Recognition of a Virus D5 Protein-like Target by a Nanobody

A tyrosine on a helix, beside a short stretch of strand, is the landmark of this site on a Virus D5 protein-like target from an unclassified Butyrivibrio. The binder is a nanobody of 121 residues. All structures and effects on binding described here are computed predictions, not laboratory measurements.

Target sequence: MDFFESDGYIVFDENAITTTKYLYEAYRRWGEDNLVKIRSESSFSKEVRQRADKLGITYMKNASIEGKSTQGYKGIYAKHIMIMLLMPWEYK

Starting nanobody sequence: QVQLVESGGGLVQAGGSLRLSCAASGFPVRDAESHWYRQAPGKEREWVAAISPGDGTTHYADSVKGRFTISRDNAKNTVYLQMNSLKPEDTAVYYCNVLIRPFRDVYFEYWGQGTQVTVSS

Predicted starting complex, target first:
Amino acid sequence: MDFFESDGYIVFDENAITTTKYLYEAYRRWGEDNLVKIRSESSFSKEVRQRADKLGITYMKNASIEGKSTQGYKGIYAKHIMIMLLMPWEYK
Amino acid sequence: QVQLVESGGGLVQAGGSLRLSCAASGFPVRDAESHWYRQAPGKEREWVAAISPGDGTTHYADSVKGRFTISRDNAKNTVYLQMNSLKPEDTAVYYCNVLIRPFRDVYFEYWGQGTQVTVSS
């Protein structure tokens, strides 16, 4: 069972950036929901970076976000299953 | 379809000033984190300045503090970079970049095509 093939947890999108922390939270939720043993954040992050080229995502060590340097993955976002999110420019 | 169109670049003498504009469409600039980046020939793209959504808090790279000012005009849906006391080392293509945050920890990133700034001695 592969987290990156889950259709309920992630979406690949070339414009998306997801923080490393948040992608791990999505992975943990997927593992709990599917009764899969959860890897540590460091182990998960290593696997993601090893697979990044095949997945079409890019590890960003120093993304400038909200006035600080942040670690993230470009090319993927985790779905927000608890809140129906309207894009601000579409909500008007 | 998000679009960013930069303008205002050109040739200027050292010590001079330019104002760059980034006209945005497809989203309100007040809701996005906006950035200016620059890339000189043979160098990596470098972050220059940011303006936060909402309250408009600004941040600058050390190399431009006190000389450059990022701002926005929400009515015109445009972001600006006022560049004063220009130096030859400021020569680069300047790129407008926005991050649109639908919920925490997830961002959508868009780039303009860039505008050339050349500072002569």

Numbering is sequential along each chain rather than by an antibody convention. The nanobody's CDR3 loop lies against that tyrosine, target Tyr22, and forms backbone hydrogen bonds with target Asn15, Ile17 and Thr19, while CDR1 reaches target Trp89. Each design mutates the parent, the best binder so far.

Design 1. Evaluated in CDR3, Phe103Met gives a binder predicted to bind more weakly than the parent. The phenylalanine rests against target Tyr22, His80 and Leu85. Methionine keeps the first two but loses Leu85, and binder Phe27 leaves target Trp89. A flexible chain probably fills this space less well than a flat ring.

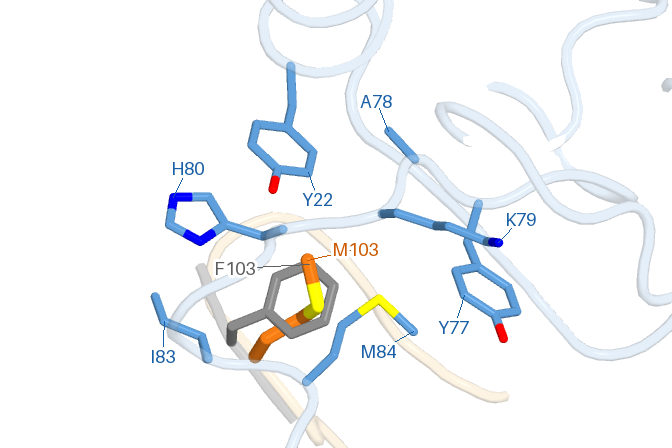
Phe103Met near target Tyr22 and His80, with the old side chain gray, the new one orange and target residues blue. These views use one predicted model apiece and draw its polar contacts as dashes; the text goes by what most predictions agree on, which may be fewer bonds.

Design 2. With Ser52Glu in CDR2 and Phe103His in CDR3, the binder may well bind more avidly, according to the prediction. Histidine keeps a ring against target Tyr22, adds a hydrogen bond to it, and exchanges target His80 and Leu85 for Ile83. The pose shifts, and binder Arg101 gains hydrogen bonds to target Ser64. Position 52 has no steady contact before or after, although neither mutation is tested alone. This design becomes the parent.

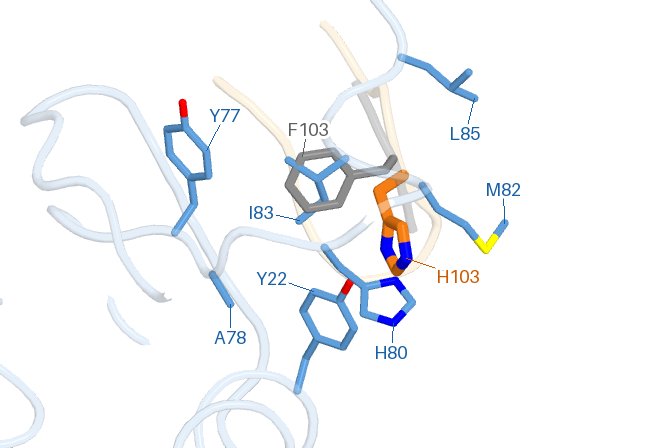
Phe103His with target Tyr22, His80, Ile83 and Leu85.

Design 3. For Arg104Pro and Asp105Gly in CDR3, the model expects binding to hold roughly level. Arginine lies against target Glu66, whereas proline only grazes target Tyr22. Glycine gives up the aspartate's side-chain contacts with target Thr19 and Tyr22 but keeps the backbone bond to Thr19. In a shifted pose, binder Glu33 and Leu99 meet target Ile65, perhaps offsetting the losses. The parent stays.

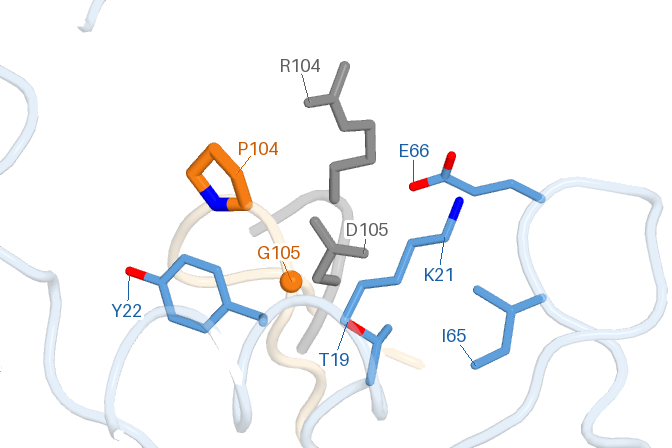
Arg104Pro and Asp105Gly with target Thr19, Tyr22 and Glu66.

Design 4. If Asp31Phe in CDR1 and Glu109Leu in CDR3 are introduced, the target is predicted to find the binder a looser partner. Position 31 goes from brushing target Pro88 to packing against Trp89. Leucine keeps the backbone pairing with target Asn15 but drops a further hydrogen bond to it. The new aromatic contact seems insufficient compensation, though either mutation could be responsible.

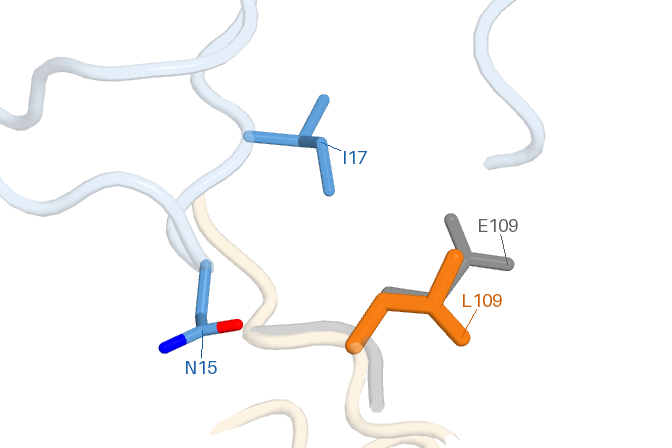
Glu109Leu with target Asn15 and Ile17.

Design 5. Scoring Gly26Met in CDR1 with Asp105Ile in CDR3 suggests far poorer predicted binding. Position 26 only skims target Trp89 either way. Isoleucine contacts target Thr18, Tyr22 and Ile81 but forfeits the hydrogen bonds to Thr19, and binder His103 and Val106 no longer pack against Tyr22. A branched side chain may distort this part of the loop.

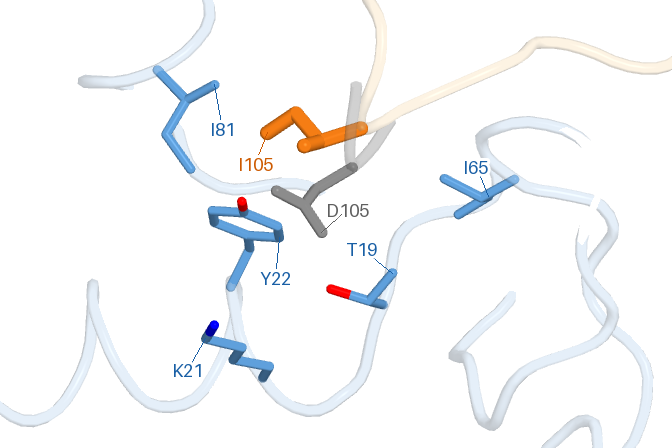
Asp105Ile with target Thr19, Tyr22 and Ile81.

Design 6. Evaluated alone, Tyr107Thr in CDR3 is predicted to bind far more weakly than the parent. The tyrosine covers target Ile17, Ala63, Ser64 and Ile65 and hydrogen-bonds to the Ser64 backbone. Threonine retains only the backbone pairing with Ile17, and is apparently too short to cover this largely nonpolar patch.

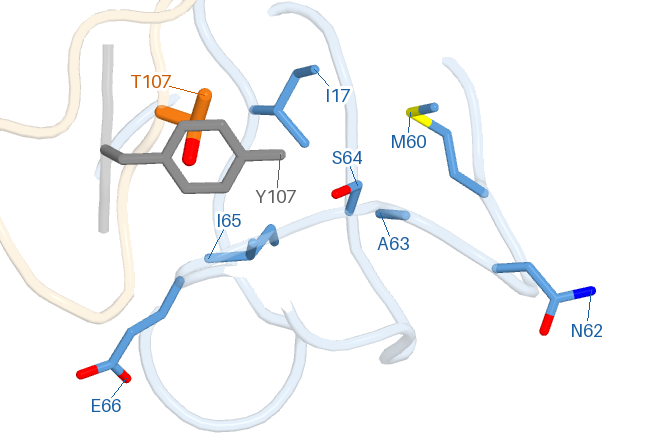
Tyr107Thr with target Ile17, Ala63, Ser64 and Ile65.

Design 7. With Glu109Tyr, the binder may well bind far less avidly, as modelled. The parent's glutamate bonds to target Asn15 through its backbone, while the mutant cannot be placed reliably on the target. Backbone contacts alone do not explain such sensitivity; the bulk or the lost charge may matter.

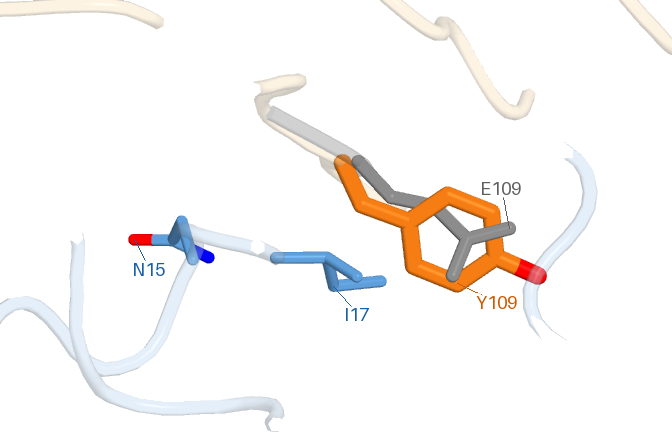
Glu109Tyr with target Asn15 and Ile17.

Design 8. For Pro28Asp in CDR1 and Pro102Lys in CDR3, the model expects binding to fall steeply. The prolines rest on target Trp89 and Met87, respectively, and neither replacement holds a steady contact. The pose shifts, and binder Ile100 also leaves Trp89. Charged side chains probably suit these nonpolar surfaces poorly.

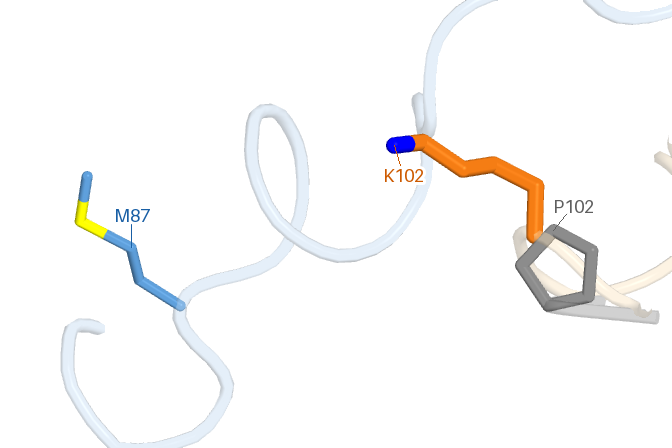
Pro102Lys with target Met87.

Design 9. If Gly26Ile and the CDR3 mutation Val106Gln are engineered in, the target is expected to find a looser partner. Position 26 loses its faint contact with target Trp89. Valine nestles among target Thr18, Tyr22, Tyr77 and Ile83; glutamine loses Ile83 but hydrogen-bonds to Thr18 and the Ala78 backbone. These bonds may not repay the cost of stripping water from an amide.

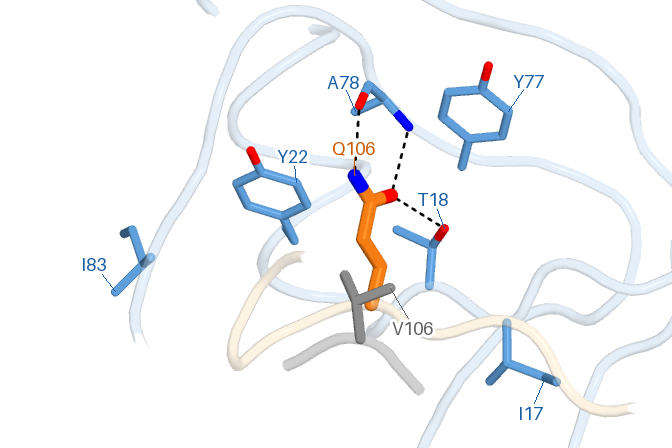
Val106Gln with target Thr18, Tyr22, Tyr77, Ala78 and Ile83.

Design 10. Scoring Asp31Trp with Phe108Thr in CDR3 points to far poorer binding in the model. No dependable pose emerges. In the parent, Asp31 hardly reaches target Pro88, whereas Phe108 lies against target Asp13, Asn15, Ala16, Tyr77 and Met87. Removing that ring is the likelier cause, though it is not isolated.

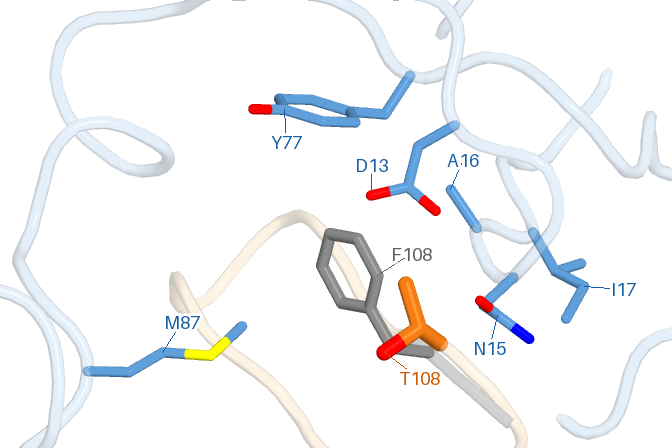
Phe108Thr, laid onto the parent's pose, with target Asn15, Ala16, Tyr77 and Met87.

Design 11. Evaluated together, Asp105Tyr and Tyr107Glu are predicted to bind far more weakly than the parent. The mutant's placement is uncertain. It puts a large ring where aspartate bonds to target Thr19, and a charge where tyrosine covers target Ile17 and Ile65. Design 6 suggests that losing Tyr107 could suffice.

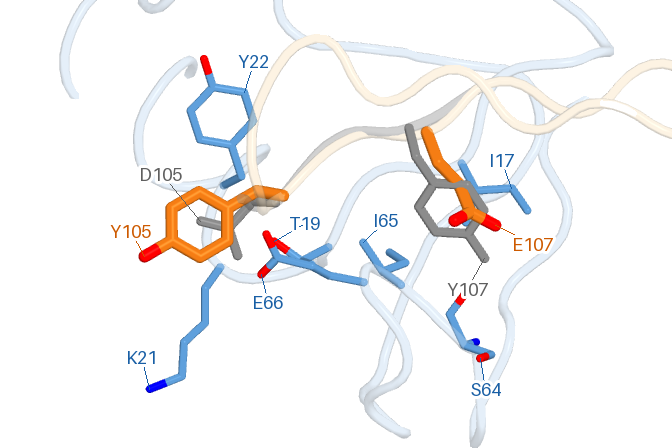
Asp105Tyr and Tyr107Glu with target Ile17, Thr19, Tyr22 and Ile65.

Design 12. With Pro28Phe and Tyr107Asn, the computed binder may well hold the target far less avidly. No pose is trustworthy, so the fate of the proline's contact with target Trp89 is unknown. Asparagine, small and polar, probably cannot replace the tyrosine ring over target Ile17 and Ile65.

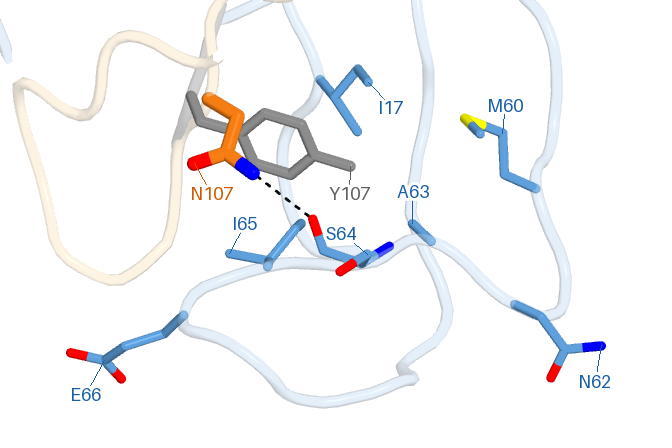
Tyr107Asn with target Ile17, Ser64 and Ile65.

Design 13. For Asp105Glu, the model expects binding to fall. Glutamate preserves the charge and the contacts with target Thr19 and Tyr22. Elsewhere, binder Pro102 leaves target Met87, and binder Arg101 and Glu109 lose hydrogen bonds to target Ser64 and Asn15. One extra methylene may be enough to unsettle the loop.

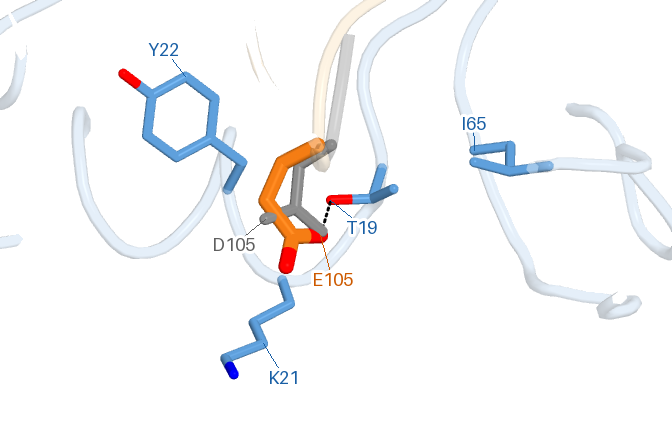
Asp105Glu with target Thr19 and Tyr22.

Design 14. If Pro102Phe is engineered in, the target is predicted to find a much looser partner. The ring keeps the proline's contact with target Met87 and adds Leu86. However, the pose shifts, binder Tyr107 stops packing against target Ile17, and binder Arg101 trades its bonds to target Ser64 for a salt bridge with Glu66. The added bulk seems to displace the loop.

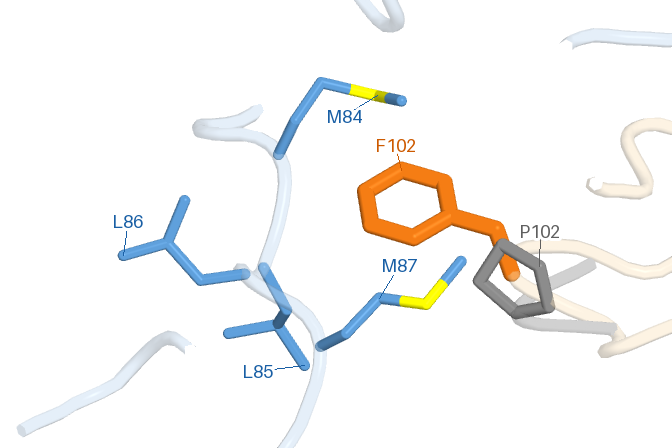
Pro102Phe with target Leu86 and Met87.

Design 15. Scoring His103Gly suggests far poorer predicted binding. The hydrogen bond to target Tyr22 and the packing against Tyr22 and Ile83 disappear, and binder Asp105 loses its side-chain hold on target Thr19. As in design 1, a ring appears valuable here, perhaps also bracing its neighbors.

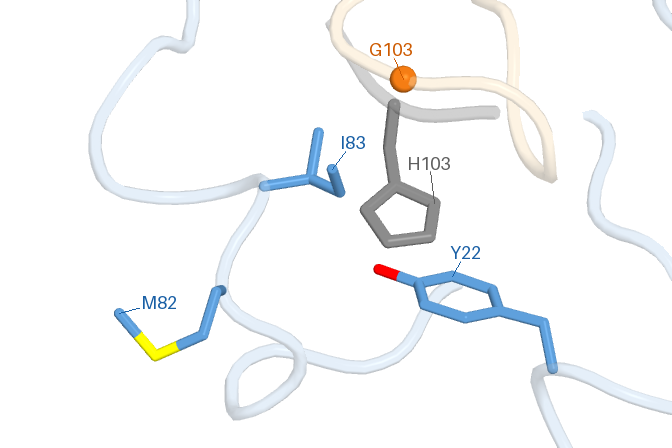
His103Gly with target Tyr22 and Ile83.

Design 16. Evaluated together, Thr58Ile in CDR2 and Asp105Gly are predicted to bind more strongly than the parent. Position 58 has no steady contact in either form, and glycine keeps only the backbone bond to target Thr19. The pose shifts, bringing binder Glu33 to target Ile65 and Glu66, and binder His35 to target Ser64. Glycine may let the loop settle, but it accompanies a level result in design 3, so the credit cannot be assigned. This design becomes the parent.

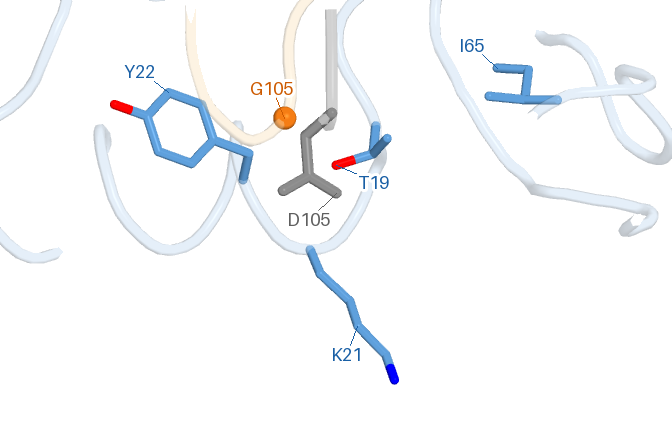
Asp105Gly with target Thr19 and Tyr22.

Design 17. With Gly105Thr, the binder may well bind far less avidly, the prediction indicates. Glycine pairs its backbone with target Thr19, whereas the threonine mutant finds no reliable pose. Like isoleucine, threonine branches next to the backbone and may resist the conformation required.

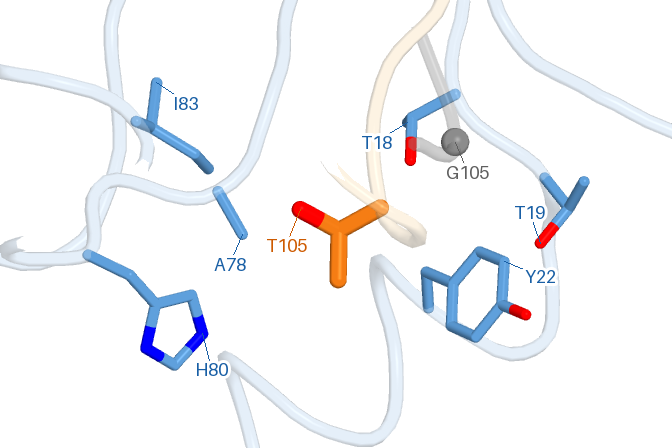
Gly105Thr with target Thr18, Thr19 and Tyr22.

Design 18. For Tyr107Phe and Phe108His, the model expects binding to fall sharply. The complex becomes uncertain although both positions stay aromatic. Phenylalanine lacks the hydroxyl to bond with target Glu66, as this parent's tyrosine does, and histidine brings polarity to the contact with target Asn15, Ala16 and Tyr77. Either could be the cause.

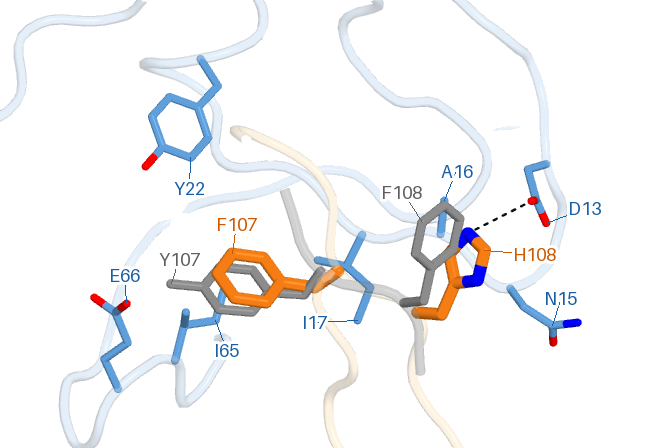
Tyr107Phe and Phe108His with target Asn15, Ala16, Ile65 and Glu66.

Design 19. If Pro102Ala is engineered in, the target is predicted to find a tighter partner. In this parent the proline has no steady contact. Alanine packs against target Tyr77, and binder His103 gains contact with target Lys79. A small side chain may let the loop approach more closely, consistent with the poor showing of lysine and phenylalanine here. The mutation is kept.

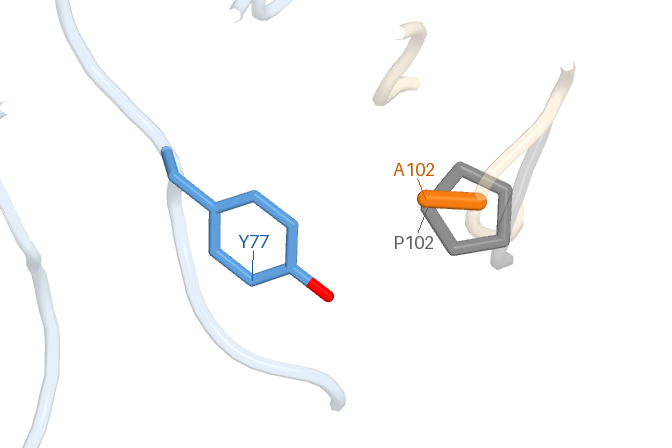
Pro102Ala with target Tyr77.

Design 19 is the best overall, with a confidently modelled interface and far better predicted binding than the start. It carries Ser52Glu, Thr58Ile, Pro102Ala, Phe103His and Asp105Gly.

Final nanobody sequence: QVQLVESGGGLVQAGGSLRLSCAASGFPVRDAESHWYRQAPGKEREWVAAIEPGDGTIHYADSVKGRFTISRDNAKNTVYLQMNSLKPEDTAVYYCNVLIRAHRGVYFEYWGQGTQVTVSS

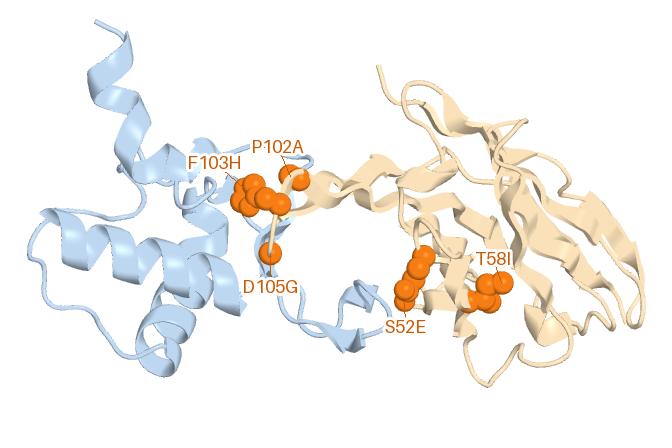
The final complex, with the target pale blue, the binder pale orange and side chains that differ from the start as orange spheres.

The predictions favor a CDR3 whose backbone pairs with target Thr19, Ile17 and Asn15 through binder positions 105, 107 and 109. Rings carry much of the packing: His103 against target Tyr22, Tyr77, Lys79 and His80; Tyr107 on target Ile65, with a hydrogen bond to Glu66; and Phe108 against target Ala16 and Tyr77. Between them, the favored residues are small: alanine at 102, glycine at 105 and nonpolar valine at 106. In the final model, binder Arg101, Arg104 and Glu109 form salt bridges with target Glu66, Glu25 and Lys74, respectively, though Arg104 may be dispensable.

The predictions argue against bulk at binder position 102, branched or long side chains at 105, loss of the rings at 103, 107 or 108, and large uncharged replacements for Glu109. An added local contact is a poor guide when it disturbs the fit of the rest of the loop.